Designing a nanobody against a lipoyl-binding domain

The target is a small lipoyl-binding domain-containing protein from Actinomycetota.

Target sequence: MAIDITVPDISGEPAEVYLSEWLVGVGDEVAEGASIAVIEADKAQVEIITPSAGRVVTLHAQPDDQIRVGQVIAVLESP

The site is a beta strand, the loop residues at its ends, and a neighboring stretch near the N-terminus. The binder is a nanobody, numbered sequentially rather than by an antibody scheme.

Starting design: QVKLEESGGGSVQAGGSLRLSCAASGHIDSMEKMGWFRQVPGKEREGVARISVGSGSTWYADSVRDRFTISQDNAKNTVYLQMNSLKLEDTAIYYCTLRMLRRTDGLARVTVWGQGTQVTVSS

Computed backbone of the complex, before any changes:
Amino acid sequence: MAIDITVPDISGEPAEVYLSEWLVGVGDEVAEGASIAVIEADKAQVEIITPSAGRVVTLHAQPDDQIRVGQVIAVLESP
Amino acid sequence: QVKLEESGGGSVQAGGSLRLSCAASGHIDSMEKMGWFRQVPGKEREGVARISVGSGSTWYADSVRDRFTISQDNAKNTVYLQMNSLKLEDTAIYYCTLRMLRRTDGLARVTVWGQGTQVTVSS
Repeated sequence: MAIDITVPDISGEPAEVYLSEWLVGVGDEVAEGASIAVIEADKAQVEIITPSAGRVVTLHAQPDDQIRVGQVIAVLESP
Repeated sequence: QVKLEESGGGSVQAGGSLRLSCAASGHIDSMEKMGWFRQVPGKEREGVARISVGSGSTWYADSVRDRFTISQDNAKNTVYLQMNSLKLEDTAIYYCTLRMLRRTDGLARVTVWGQGTQVTVSS
């Protein structure tokens, strides 16, 4: 079962959001509630949290990439 | 969308008192904690005080324990930092922070901070 990880709505304007770092890599197993990425906005730092346990299958962005609200940036697969 | 507005900073002589305020506005989901960090130029930011919005539980750095008091007014989404018996080493930029759990199209834990307010303590 695939779990899409999307960029949440953080700030209205300007909506310049960047991936700061991945806390996980492809192939890693993660627990429910684990932080998997850090993204940056003007006056906010956001930890993206997985809602369930899974294995990281795909990462769709690299550090310093500009990303947008609603963009799928990672895919997990439940065990 | 979420803004933190800090006020109350300024200059004071050692031994004096200041009270900082921070009001949160905008789209605030599940607030978890509000608090204060401070930074002396050239040094890393350090935590000063935090309050858990739901329980009211507080935390203080050892360097400010018994001198600083954090409190909240939940009706106004506002926290206060009462700073008593101020010392030269308390001189720093003080940043308000808000930590909240955001549940929009995904799940995220968001930390927002303000622009900072200068506190200067002189002898």

The nanobody's CDR3 lies along target strand A44 to I49, pairing backbone to backbone, and also reaches target P8 and D9. Framework residues Q1 and W113 meet target S11 to G12 and K43 to Q45, respectively. All structures and binding outcomes here are computed, and none has been measured. Each mutant alters the working design, meaning the best nanobody so far.

1. The first change is T111->V, where the threonine's backbone hydrogen-bonds to target Q45. The predicted verdict is a loss. The mutant has no reliable pose, and since valine could make the same backbone bond, the contacts don't explain why.

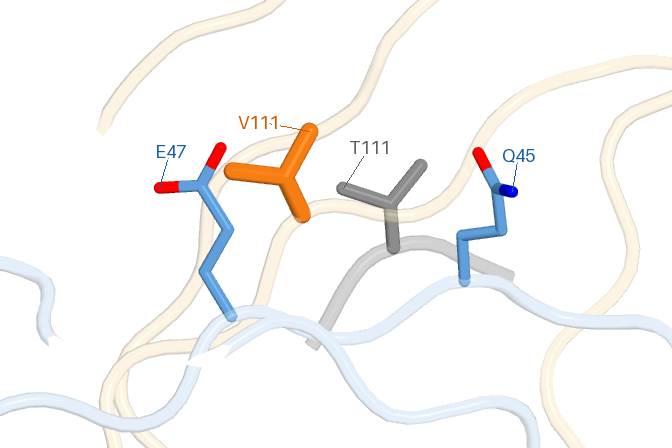
T111->V beside target Q45 and E47, with the old side chain gray, the new one orange and target residues blue. Dashes in these pictures mark polar contacts in a single prediction; the text goes by what most predictions agree on, which may be fewer bonds.

2. Next, T111->V is paired with R99->T, whose arginine only grazes target E47. Together they are expected to make a looser binder. No clear pose emerges, and because T111->V is unfavorable alone, we learn little about R99.

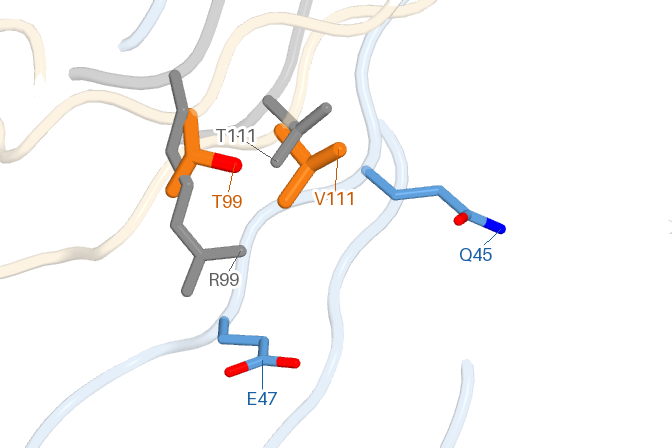
T111->V and R99->T with target Q45 and E47.

3. A108->I enlarges an alanine that rests against target P8 and I48. The short version: worse predicted binding. The mutant's placement is uncertain, perhaps because a branched side chain crowds this spot.

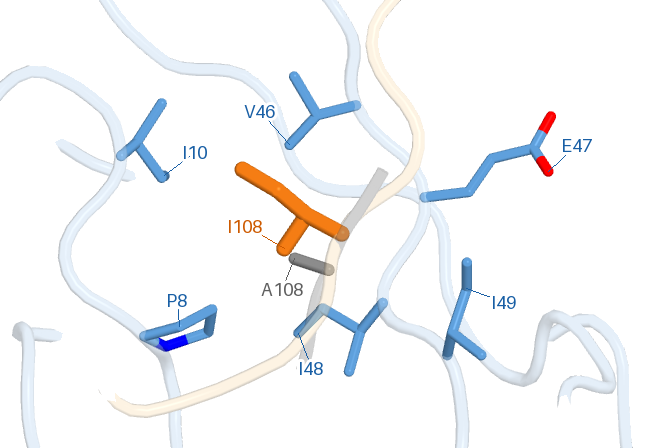
A108->I with target P8, I10 and V46 to I49.

4. A108->P comes with R102->G, replacing an arginine that hydrogen-bonds to the backbone of target D9. Grafting both onto the working design loosens its predicted grip. No convincing pose is found. Glycine has no side chain to reach D9 and proline restricts the backbone, so either could be responsible.

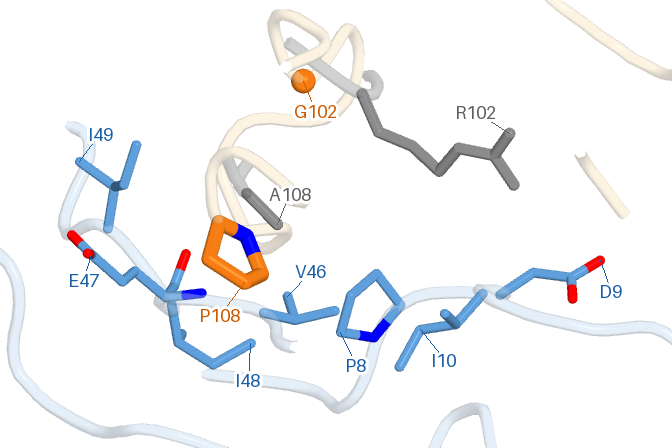
A108->P and R102->G laid onto the earlier pose, with target P8 to I10 and V46 to I49.

5. V110->F puts an aromatic ring where valine sits against target V46. The substitution reduces predicted affinity. The pose becomes doubtful, possibly because the ring is too bulky to fit between the chains.

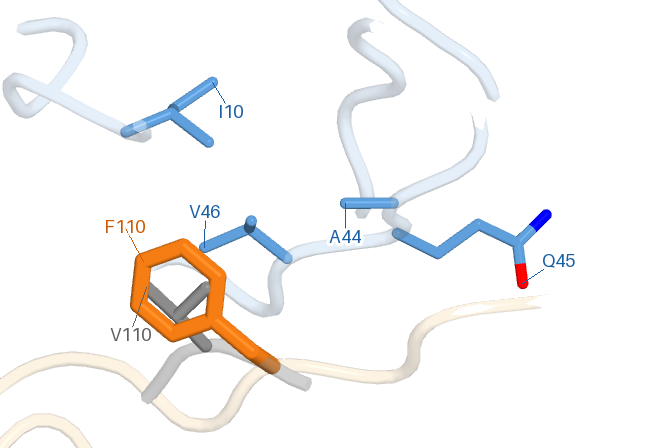
V110->F with target I10 and A44 to V46.

6. A108->S adds a hydroxyl beside target P8 and I48, while R109->Y replaces an arginine that pairs with the backbone of E47 and leans on I49. Against this target, the pair is predicted to be unfavorable. There is no dependable pose. A polar group among greasy neighbors could be costly, as could losing a positive charge near E47.

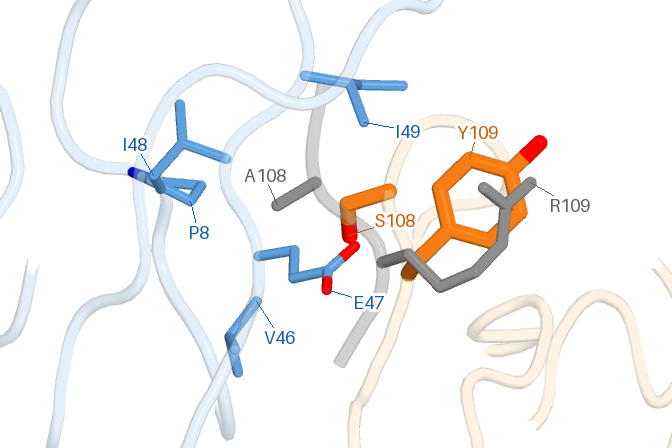
A108->S and R109->Y with target P8 and V46 to I49.

7. V110->I lengthens the valine touching target V46 by one carbon. The computed verdict is a gain. Isoleucine keeps that contact and probably fills the space a little better, with the same strand-friendly branching. It joins the working design.

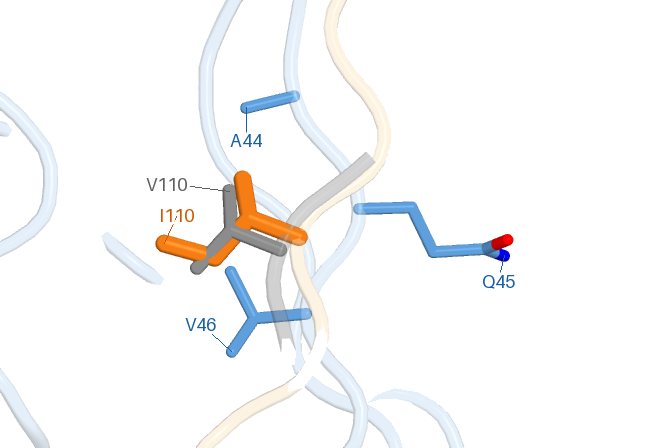
V110->I with target A44 to V46.

8. T111->D alters the residue paired with target Q45, and V112->I extends a valine that just brushes K43 and A44. They are predicted to make a tighter binder. D111 keeps the backbone bond, and I112 now nestles against A44. At the nanobody's N-terminus, V2 gains a backbone bond to target S11 while Q1 stops packing against it. Better packing at A44 may help, but neither change is tested alone. Both are carried forward.

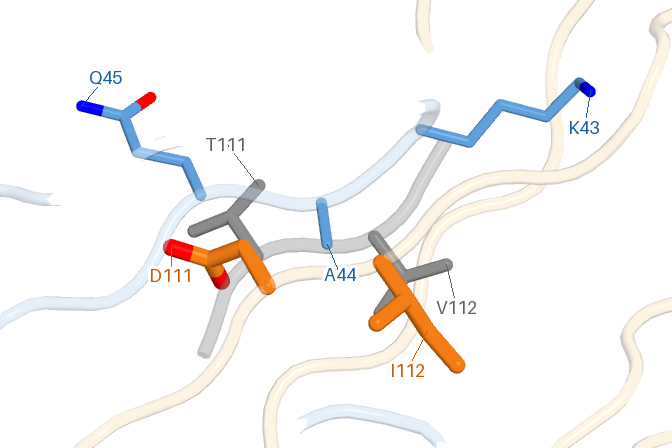
T111->D and V112->I with target K43 to Q45.

9. R109->N shortens the arginine lying along target E47 and I49, and I110->T replaces an isoleucine that now touches both I10 and V46. In short, binding is expected to be much worse. No settled pose appears. Both new side chains are smaller and polar, which probably strips away hydrophobic contact.

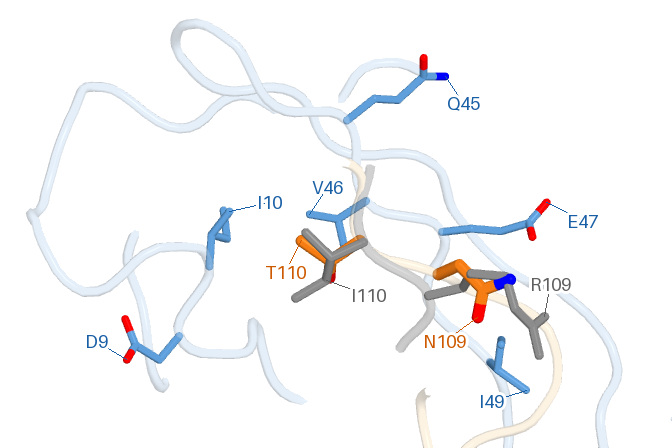
R109->N and I110->T laid onto the earlier pose, with target residues including I10, V46, E47 and I49.

10. L107->N replaces a leucine that meets target I49 through both backbone and side chain, while I112->V restores valine beside A44. These changes greatly loosen the modelled grip. The mutant cannot be placed with confidence. Asparagine seems a poor partner for I49, though trimming position 112 may also matter.

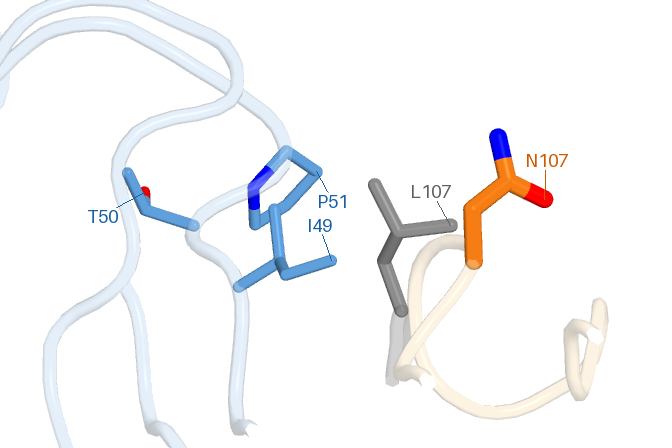
L107->N laid onto the earlier pose, with target I49 to P51.

11. L107->W enlarges the leucine on target I49, and D111->L swaps out the aspartate paired with Q45. The substitutions are about neutral for predicted affinity. Both backbone bonds survive and tryptophan reaches target P51, but the nanobody's Q1 loses a backbone bond to S11. Gains and losses may cancel, and the working design stays.

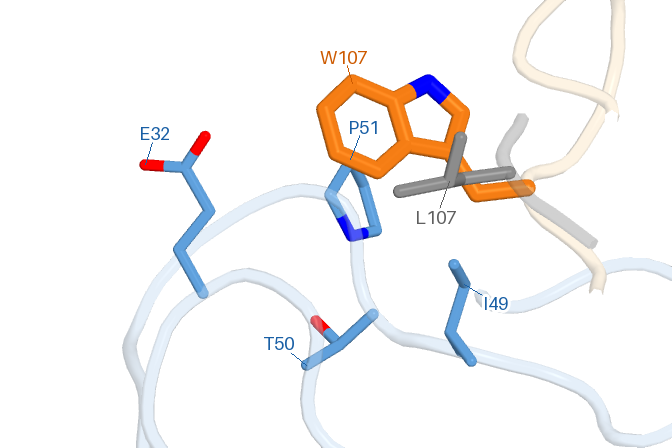
L107->W with target E32 and I49 to P51.

12. R109->I and D111->K change the residues paired with target E47 and Q45. The predicted effect is strongly unfavorable. Strand pairing holds, I109 still touches I49, and K111 even forms a salt bridge with E47. Elsewhere, the nanobody's V2 and Q115 lose hydrogen bonds to target S11 and K43. Those losses, or the missing arginine, may outweigh the new bridge.

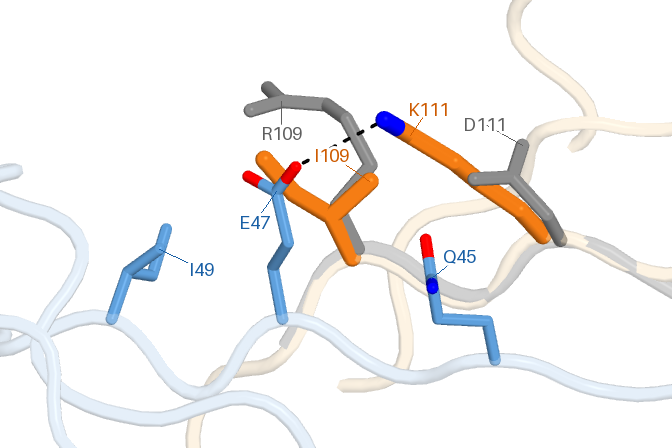
R109->I and D111->K with target Q45, E47 and I49.

13. L107->E puts a charge where leucine covers target I49, and I112->L reshapes the side chain against A44. The model's verdict is a large loss. No trustworthy pose results. Glutamate is probably unwelcome on a hydrophobic patch of an acidic target, although L112 could contribute.

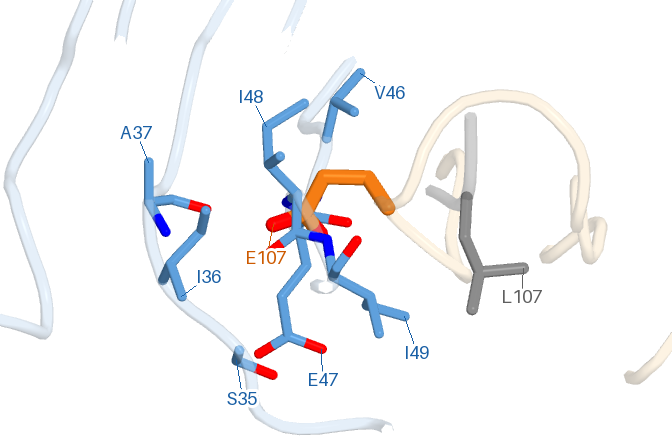
L107->E laid onto the earlier pose, with target S35 to A37 and V46 to I49.

14. L107->W returns at target I49, now with A108->S, where alanine lightly touches P8 and V46 to I49. The pair is predicted to make a looser binder. Tryptophan spreads over E32, I49 and P51, and serine sits on I48. The nanobody's Q1 and V2 lose their backbone bonds to target S11, though Q1 packs against it. Since mutant 11 tolerates tryptophan, serine is the likelier cause, but it is not isolated.

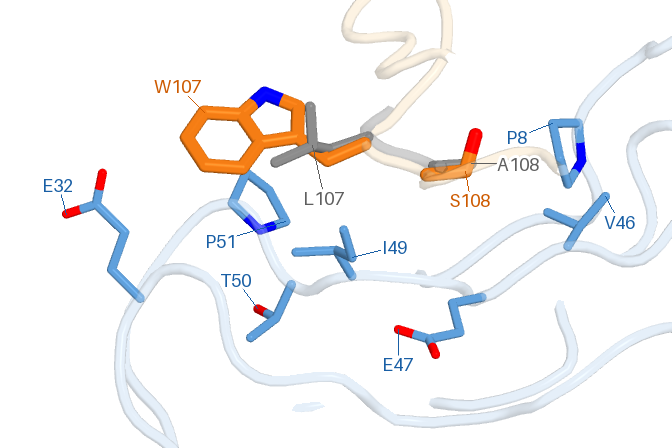
L107->W and A108->S with target residues including P8, E32, I49 and P51.

15. I110->W replaces the isoleucine against target I10 and V46, and D111->M changes the partner of Q45. The short version is that computed binding gets far worse. The pose is unresolved. As with phenylalanine, an aromatic ring may not fit at 110, though methionine's share is unknown.

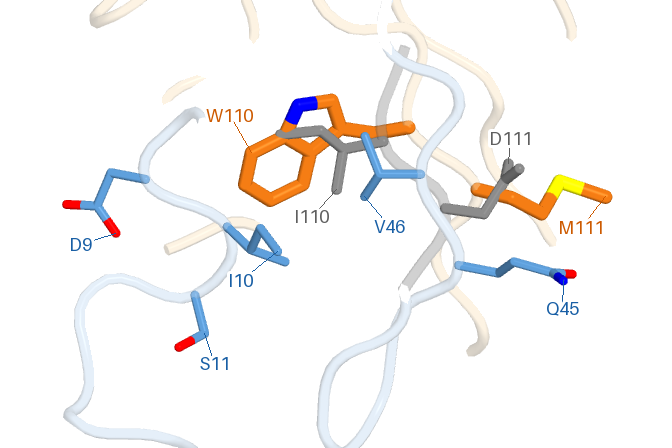
I110->W and D111->M with target D9 to S11, Q45 and V46.

16. L101->P alters a leucine that only skims target I49, and D111->T restores threonine opposite Q45. Adding both sharply weakens the predicted grip. The model finds no firm placement. Proline may distort CDR3, and the reversal may undo part of mutant 8's gain.

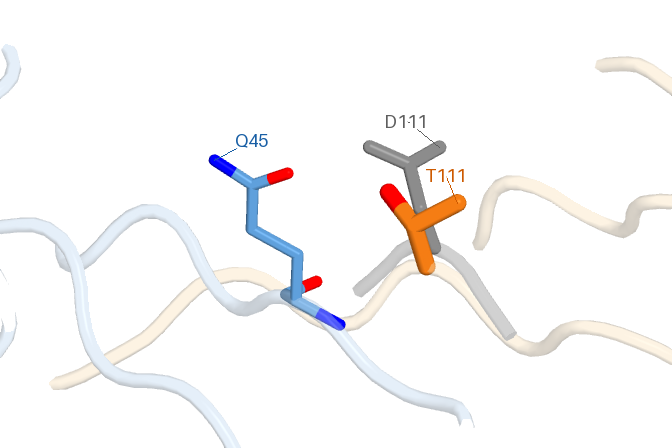
D111->T laid onto the earlier pose, with target Q45.

17. S55->D changes a CDR2 serine with no consistent target contact, and L107->I reshapes the leucine on target I49. The substitutions enhance predicted affinity. I107 keeps its backbone bond and packing with I49 and adds P51, while D55 still makes no lasting contact. Isoleucine's packing and strand preference are a plausible reason, but an indirect effect of D55 cannot be excluded. Both are kept.

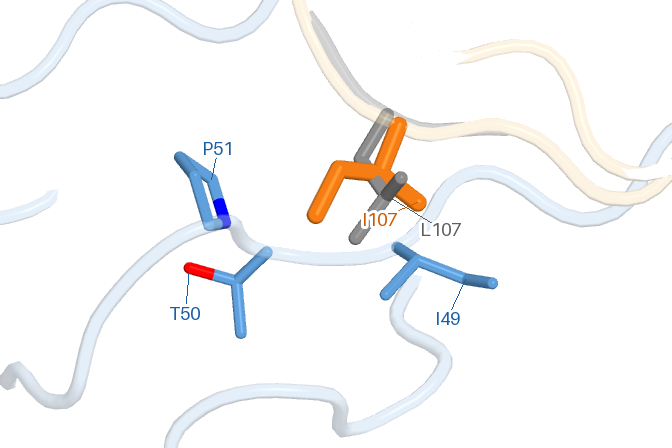
L107->I with target I49 to P51.

Mutant 17 is the best design overall, carrying S55->D, L107->I, V110->I, T111->D and V112->I. It is predicted to bind far better than the start, with moderate confidence in the modelled interface.

Final design: QVKLEESGGGSVQAGGSLRLSCAASGHIDSMEKMGWFRQVPGKEREGVARISVGDGSTWYADSVRDRFTISQDNAKNTVYLQMNSLKLEDTAIYYCTLRMLRRTDGIARIDIWGQGTQVTVSS

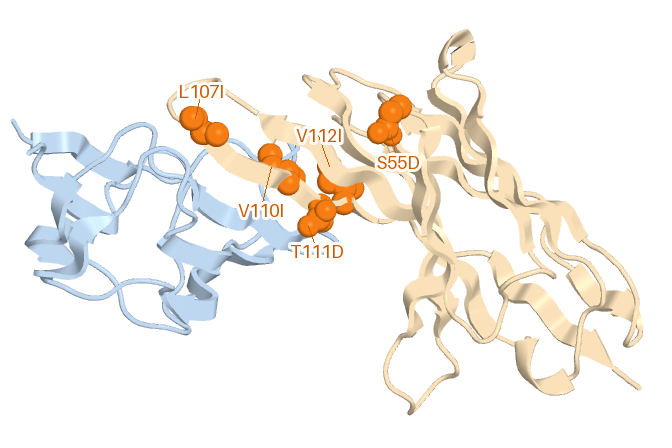
The final complex, with the target pale blue, the nanobody pale orange and the changed side chains as orange spheres.

The predictions favor a binder that extends the target's sheet, with nanobody positions 107, 109, 111 and 113 pairing with the backbone of target I49, E47, Q45 and K43. Around that core, nanobody R102 bonds to the backbone of target D9 and I10, Q1 holds S11 and G12, and W113 covers K43 to Q45.

For side chains, they favor a hydrophobic residue at 107 over target I49 and P51, a small alanine at 108 against P8, arginine at 109 along I49, and isoleucine at 110 against I10 and V46. The clearest evidence is at 108 and 110, where changes are tested alone. Aspartate at 111 and isoleucine at 112 are favored as a pair.

The predictions argue against bulk at 108, aromatic rings at 110 and valine at 111. More tentatively, because these changes come in pairs, they also disfavor polar residues at 107, 108 and 110, prolines in CDR3, and giving up R102 or R109.